Interviewer: The target is the co-chaperone DjlA N-terminal domain-containing protein from Cytophagales.

Target sequence: MTQEEKKAFILLKSVIFHYHGLDEDEEKMLSDTADELDAHEELEWANSFIAEDYYTAFQRARSLLNDVIGHLDKDKKLNYIKLVWEANNQKGYITEMEATAMLKLAKDWDVERELIEMIRK

Starting minibinder: MSERERRKRERAEEIFEPVLDNLDDILDEIDEDLKRRYFKGRSRGEKPPGYKVKITMKSVFKEVLRRFKEKHGVDDEDFEDLLEEYVSD

This is the structural model for those sequences.
Amino acid sequence: MTQEEKKAFILLKSVIFHYHGLDEDEEKMLSDTADELDAHEELEWANSFIAEDYYTAFQRARSLLNDVIGHLDKDKKLNYIKLVWEANNQKGYITEMEATAMLKLAKDWDVERELIEMIRK
Amino acid sequence: MSERERRKRERAEEIFEPVLDNLDDILDEIDEDLKRRYFKGRSRGEKPPGYKVKITMKSVFKEVLRRFKEKHGVDDEDFEDLLEEYVSD
Repeated sequence: MTQEEKKAFILLKSVIFHYHGLDEDEEKMLSDTADELDAHEELEWANSFIAEDYYTAFQRARSLLNDVIGHLDKDKKLNYIKLVWEANNQKGYITEMEATAMLKLAKDWDVERELIEMIRK
Repeated sequence: MSERERRKRERAEEIFEPVLDNLDDILDEIDEDLKRRYFKGRSRGEKPPGYKVKITMKSVFKEVLRRFKEKHGVDDEDFEDLLEEYVSD
């Protein structure tokens, strides 16, 4: 993964998990991701980005993610959505704001139909 | 399997497919309601509370479809049966 891709993926996962307060399991999942990707600077940056204003964190992250991810081909965009989907499946729950955030990003990236098919299953 | 189940699935897809064209507006409405609930009485730099309402993607998508019905006049006496067919466990 490029440095820009690491940053985008860490921010995506962080903002989804942070949206209603980060619990210990979510903190560990983010830390494990940063270990795997050698992306601890990116995780620290994402935490600061979110904490600057929790109210606007998703909207600000959405804008940045669309700039980085929005120009990728559809298969790569779908892979990012699947990674977040799989992380939520591992957690065994989601929140209303996390779910709406996933649906909004999928719509931005033209993969909402694919996400909805996974949800309907 | 059943031809009746196939027809019901096809009807549900016909009724709910247009939700894709209205997804942004419905999601914005849900997002505003959630932000109002979660940030009520808090400064914008204040960290959200540590507890969460924990649900499923299916449950949230069903709420999207119910809001779609309300806003766009989807009129089907079997709505809840069709909803469960469209987003099944």

Designer: Every structure and outcome here is computed, so better and worse refer to predictions and never to measured affinities.

Interviewer: What does Lys58Glu do to the starting binder?

Designer: It is expected to reduce affinity. Lys58, in helix 2, lies against target Ile119 and hydrogen-bonds to the backbone of target Lys121. Glutamate loses that bond and only grazes Ile119, while binder Tyr86 comes away from target Arg120. The starting design remains the incumbent, the best so far.

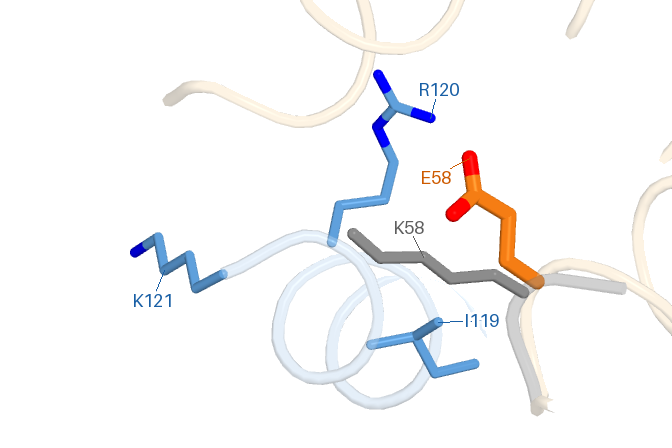
Lys58Glu, with the old side chain in gray, the new one in orange and target Ile119, Arg120 and Lys121 in blue. Throughout, dashed lines are the polar contacts of just the one model drawn; only those that persist from model to model count as bonds in the text.

Interviewer: And an uncharged residue there, Lys58Leu?

Designer: This mutant is also predicted to bind worse. Leucine preserves the packing against target Ile119, but the bond to target Lys121 and the packing of binder Tyr86 against target Arg120 are again missing. Hydrophobic contact alone seems unable to replace lysine, which offers both a long carbon chain and a hydrogen-bond donor. Lys58 stays.

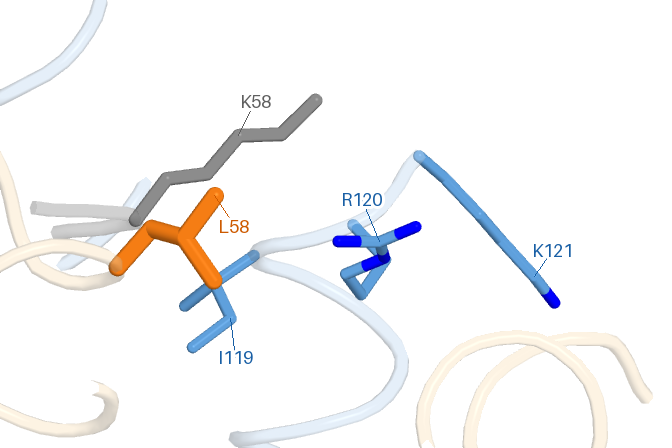
Lys58Leu beside target Ile119, Arg120 and Lys121.

Interviewer: How about Leu27Glu with Met57Glu?

Designer: Predicted affinity is far lower, and both are rejected. In the incumbent, Leu27 of helix 1 rests on target Thr100, Leu103 and Lys104, and Met57 of helix 2 sits among target Trp85, Ile94, Ala99 and Ile119. The mutant cannot be placed reliably, so its contacts are unknown. Burying charges on these largely nonpolar surfaces is probably costly, though the blame cannot be divided between the changes.

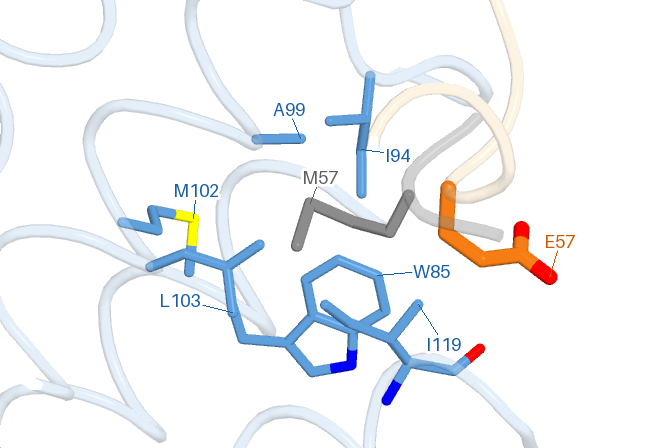
Met57Glu with target Trp85, Ile94, Ala99, Met102, Leu103 and Ile119.

Interviewer: What comes of Asp31Glu and Val87Ala?

Designer: Predicted affinity is essentially unchanged, so the incumbent stands. In helix 1, glutamate reproduces aspartate's hydrogen bond to target Tyr19 and salt bridge with target Lys104, as befits another carboxylate. Val87 in helix 3 only brushes target Arg120, so little is given up when alanine makes no lasting contact.

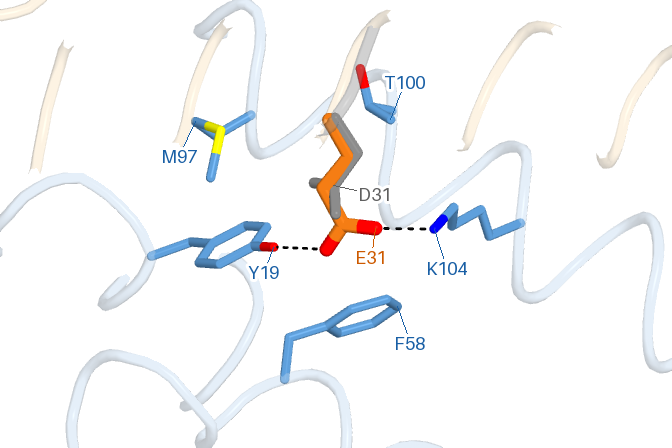
Asp31Glu near target Tyr19, Thr100 and Lys104.

Interviewer: And Asp31Thr with Thr56Gly?

Designer: The modelled interaction is about as strong as before, and neither is kept. Threonine gives up the bonds to target Tyr19 and Lys104, which suggests they are dispensable here. Binder position 56, in helix 2, only skims target Ile94 with either residue.

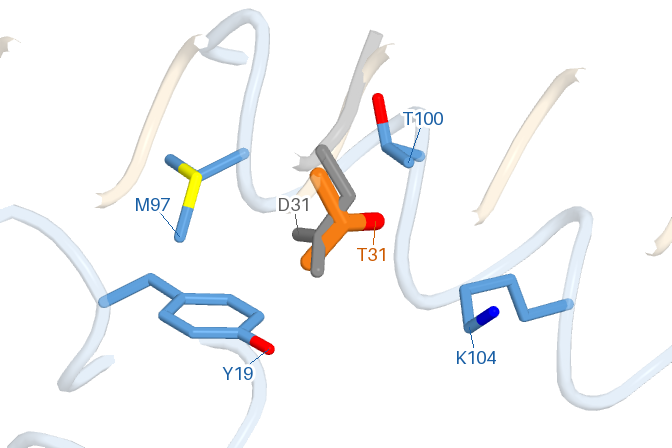
Asp31Thr near target Tyr19, Met97, Thr100 and Lys104.

Interviewer: What about Tyr51Trp with Ile55Thr?

Designer: That pair is expected to enhance affinity, and the mutant becomes the incumbent. Local contacts hardly explain it. Either ring at loop position 51 just grazes target His20. In helix 2, Thr55 keeps isoleucine's backbone hydrogen bond with target Ile94 and its packing against Ile94, Thr95 and Glu96. Elsewhere, binder Phe16 meets target Arg113, and the backbone of binder Glu85 bonds to target Arg120.

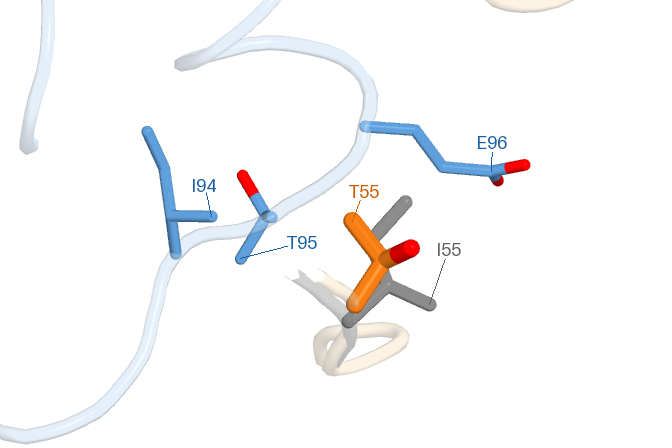
Ile55Thr against target Ile94, Thr95 and Glu96.

Interviewer: How do Asp31His and Arg37Tyr fare, both in helix 1?

Designer: The modelled interaction gets weaker, so they are dropped. His31 still hydrogen-bonds to target Tyr19 and adds packing against it, Phe58 and Met97, but lacks the salt bridge with target Lys104. Tyr37 forfeits arginine's bridge to target Glu96 and finds no stable partner. Since threonine was tolerated at 31, the cause may be the lost arginine or histidine's bulk.

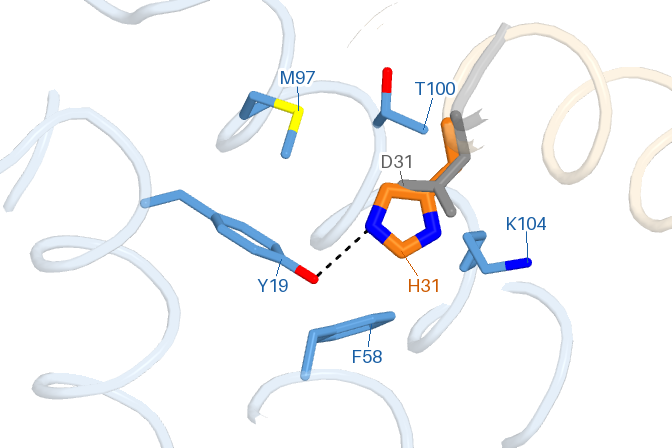
Asp31His among target Tyr19, Phe58, Met97 and Lys104.

Interviewer: What happens with Thr55Ile, leaving Trp51 in place?

Designer: The mutant is predicted to bind far worse, so Thr55 stays. This isolates position 55: threonine matters, at least alongside Trp51. Both residues make the same backbone bond and touch target Ile94, Thr95 and Glu96, so the contacts give no reason. A smaller, polar side chain may suit the edge of this target loop.

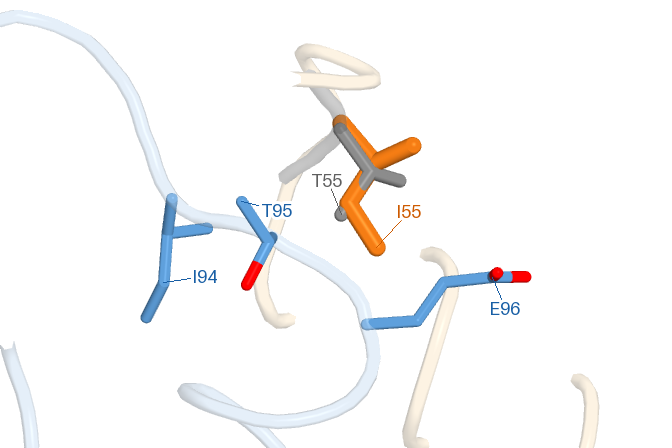
Thr55Ile against target Ile94, Thr95 and Glu96.

Interviewer: And Ser59Arg, further along helix 2?

Designer: Predicted affinity is higher, making this the new incumbent. Serine has no consistent partner, whereas the longer, positive arginine forms a salt bridge with target Glu96, which binder Arg37 releases. The binder also shifts on the target: its Phe39 gains target His20 and Met97, and its Arg42 pairs with target Asp53. The benefit may come from this rearrangement as well as the new bridge.

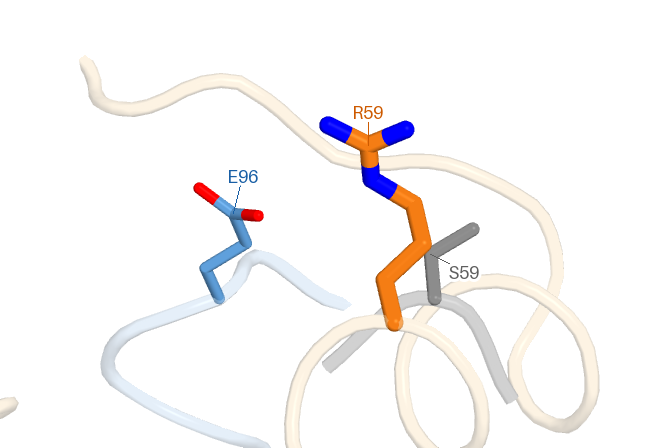
Ser59Arg with target Glu96.

Interviewer: What do the loop changes Pro49Arg and Trp51Pro do?

Designer: They leave predicted affinity about level and are not adopted. In the shifted arrangement, Pro49 and Trp51 make backbone hydrogen bonds with target Glu96 and Ile94, respectively. Both disappear, and proline at 51 has no amide hydrogen to donate. New salt bridges may compensate, from binder Arg49 to target Asp23 and from binder Arg37 to target Glu96.

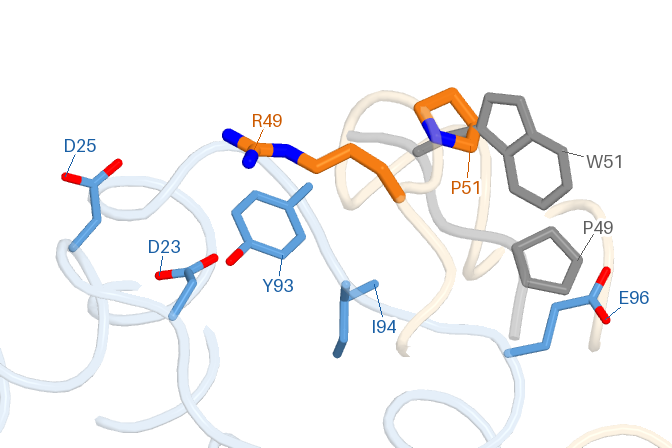
Trp51Pro and Pro49Arg near target Asp23, Tyr93, Ile94 and Glu96.

Interviewer: How does Phe61Met compare?

Designer: It is predicted to bind about equally well, so Phe61 remains. Both side chains reach from helix 2 to target Ile116, and methionine also touches target Leu103, while binder Met57 loses target Met102. A flexible hydrophobic chain apparently serves as well as the ring.

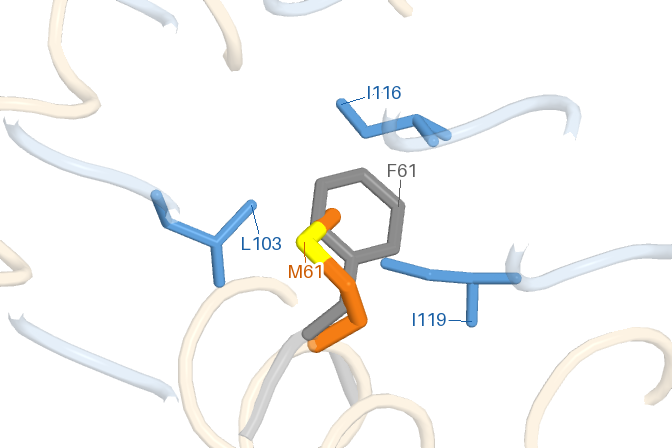
Phe61Met beside target Leu103, Ile116 and Ile119.

Interviewer: And Trp51Phe with Val53Asn?

Designer: No real difference in affinity is expected, and the incumbent holds. Phe51 retains the backbone bond with target Ile94 but stops packing against target Glu96. Val53, in helix 2, nestles among target Trp85, Asn88, Asn89 and Ile94. Asparagine trades some of that packing for hydrogen bonds to Asn88, Asn89 and the Trp85 backbone, so this partly polar site seems to accept either chemistry.

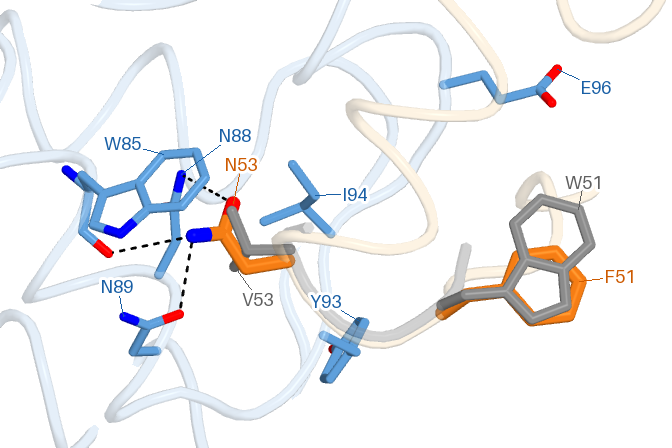
Val53Asn and Trp51Phe with target Trp85, Asn88, Asn89, Ile94 and Glu96.

Interviewer: What about Phe16Leu with Asp75Ser?

Designer: The modelled interaction gets stronger, and both pass into the incumbent. Phe16 in helix 1 lies against target Ile116. The smaller leucine only brushes target Arg113, and binder Leu20 now meets Ile116. Loop position 75 has no stable target contact before or after. Helix 1 may settle more comfortably, but neither change can be credited alone.

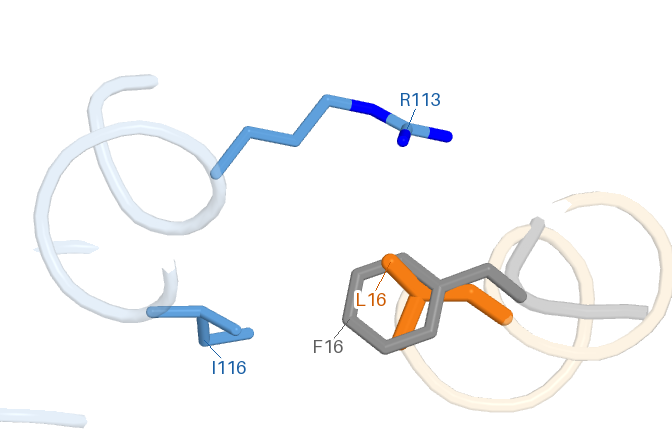
Phe16Leu near target Arg113 and Ile116.

Interviewer: What follows from Phe39Trp and Gly45Asn, in the loop after helix 1?

Designer: Predicted affinity hardly moves, and neither is carried forward. Tryptophan keeps phenylalanine's packing against target Tyr54, Tyr55 and Met97, though it loses His20, so the patch appears to accommodate a larger ring without rewarding it. Gly45 only skims target His20, and asparagine makes no lasting contact.

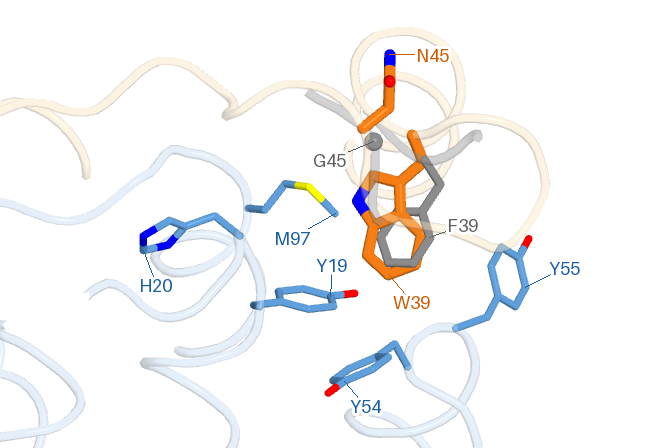
Phe39Trp and Gly45Asn near target His20, Tyr54, Tyr55 and Met97.

Interviewer: And Tyr38Met with Arg42Val?

Designer: Together they are expected to reduce affinity, so the incumbent stays. Tyr38, ending helix 1, packs against target His20 and bonds to it through the backbone, whereas methionine turns to target Met97. In the loop, valine loses arginine's salt bridge with target Asp53 and its contact with target Tyr55. Binder Lys35 also lets go of that tyrosine, suggesting that the whole patch loosens.

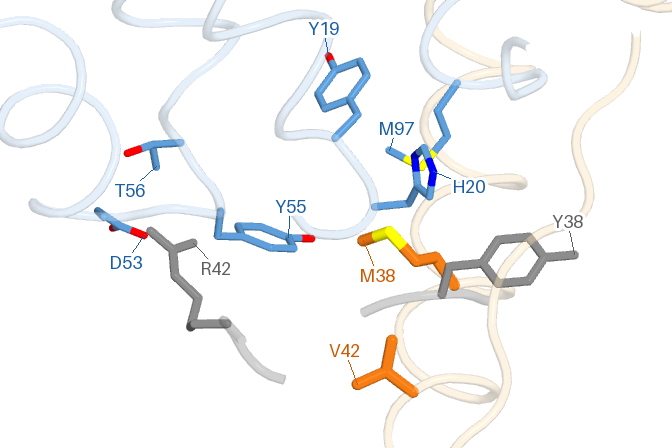
Tyr38Met and Arg42Val with target His20, Asp53, Tyr55 and Met97.

Interviewer: How about Ile30Val with Lys54Glu?

Designer: The mutant is predicted to bind much like the incumbent, which is retained. Either residue at 30, in helix 1, just grazes target Thr100. In helix 2, Lys54 rests on target Trp85 and Lys121 and bonds to the latter's backbone, while glutamate scarcely reaches the target. Those contacts seem to contribute little.

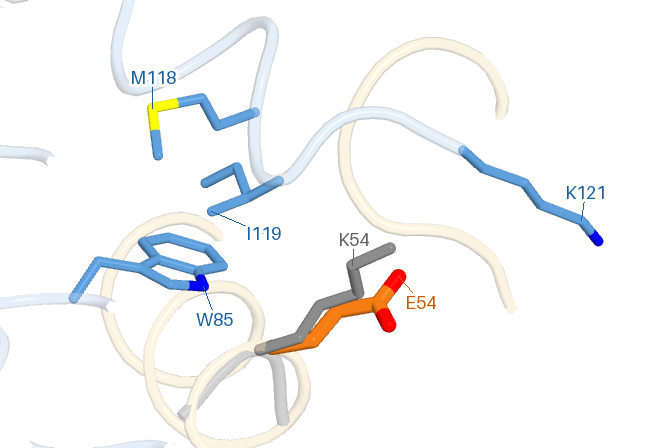
Lys54Glu near target Trp85, Met118, Ile119 and Lys121.

Interviewer: What do Phe39Asp and Thr56Trp do?

Designer: The modelled interaction gets much weaker, and both are discarded. Asp39 abandons target His20, Tyr54, Tyr55 and Met97, plausibly because a small charged group cannot cover that surface. Thr56 now hydrogen-bonds to the backbone of target Ile94; tryptophan still touches Ile94 and Glu96 but loses that bond and the contact with target Thr95. Either change could be responsible, or both.

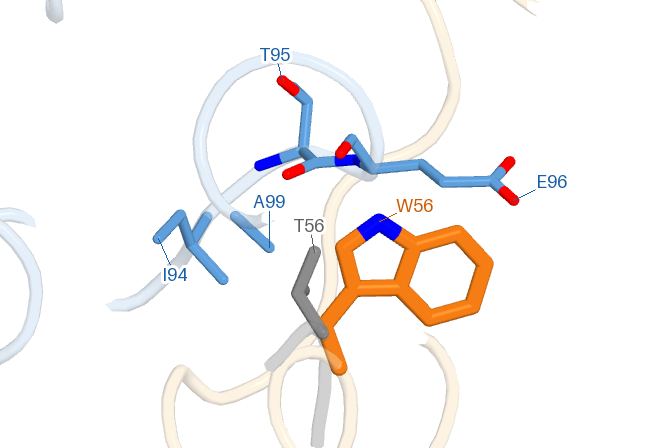
Thr56Trp beside target Ile94, Thr95, Glu96 and Ala99.

Interviewer: And Glu14Arg with Glu63Lys?

Designer: Predicted affinity stays about the same, so neither is kept. Position 14 in helix 1 has no regular partner either way. In helix 2, Lys63 gains a salt bridge with target Glu96 where glutamate made no lasting contact. It may add little because binder Arg59 already pairs with that charge.

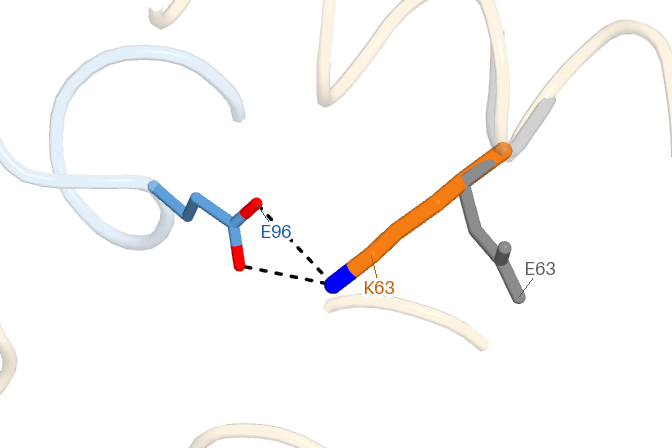
Glu63Lys with target Glu96.

Interviewer: Which design is best overall?

Designer: The incumbent carrying Phe16Leu, Tyr51Trp, Ile55Thr, Ser59Arg and Asp75Ser. It is predicted to bind far better than the start, with a confidently modelled interface.

Its sequence: MSERERRKRERAEEILEPVLDNLDDILDEIDEDLKRRYFKGRSRGEKPPGWKVKTTMKRVFKEVLRRFKEKHGVSDEDFEDLLEEYVSD

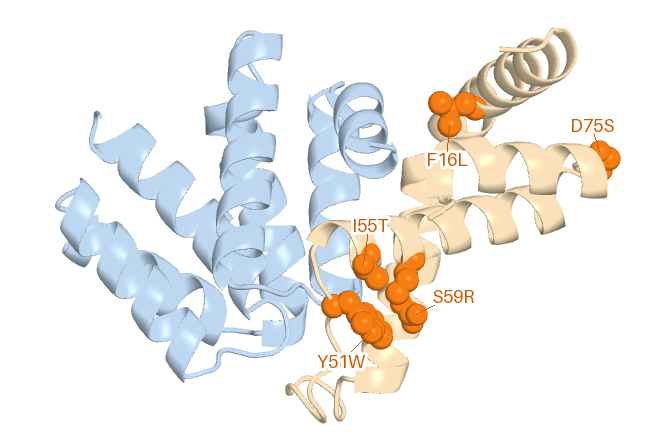
The whole final complex, with the target pale blue, the binder pale orange and side chains that differ from the start as orange spheres.

Interviewer: So what does this target want from a binder?

Designer: The predictions favor a hydrophobic core, with binder Leu27 against target Thr100 and Leu103, binder Met57 among target Trp85, Ala99 and Ile119, and phenylalanine or methionine at 61 against target Ile116. Around target His20, Tyr54 and Tyr55, they favor aromatic residues at binder positions 38 and 39, with Arg42 reaching target Asp53.

Near target Ile94 and Glu96, the preferred binder has a backbone bond from position 51, a hydrogen bond from Thr56 and a salt bridge from Arg59. Before the shift in placement, threonine is strongly preferred to isoleucine at 55, and lysine to glutamate or leucine at 58. Binder positions 53 and 54 look more permissive.

The predictions argue against acidic residues at binder positions 27, 57 and 39, a bulky ring at 56, and replacing Tyr38 and Arg42, or Asp31 and Arg37, together, though all these warnings rest on paired changes. An extra salt bridge or hydrogen bond does not by itself ensure higher predicted affinity.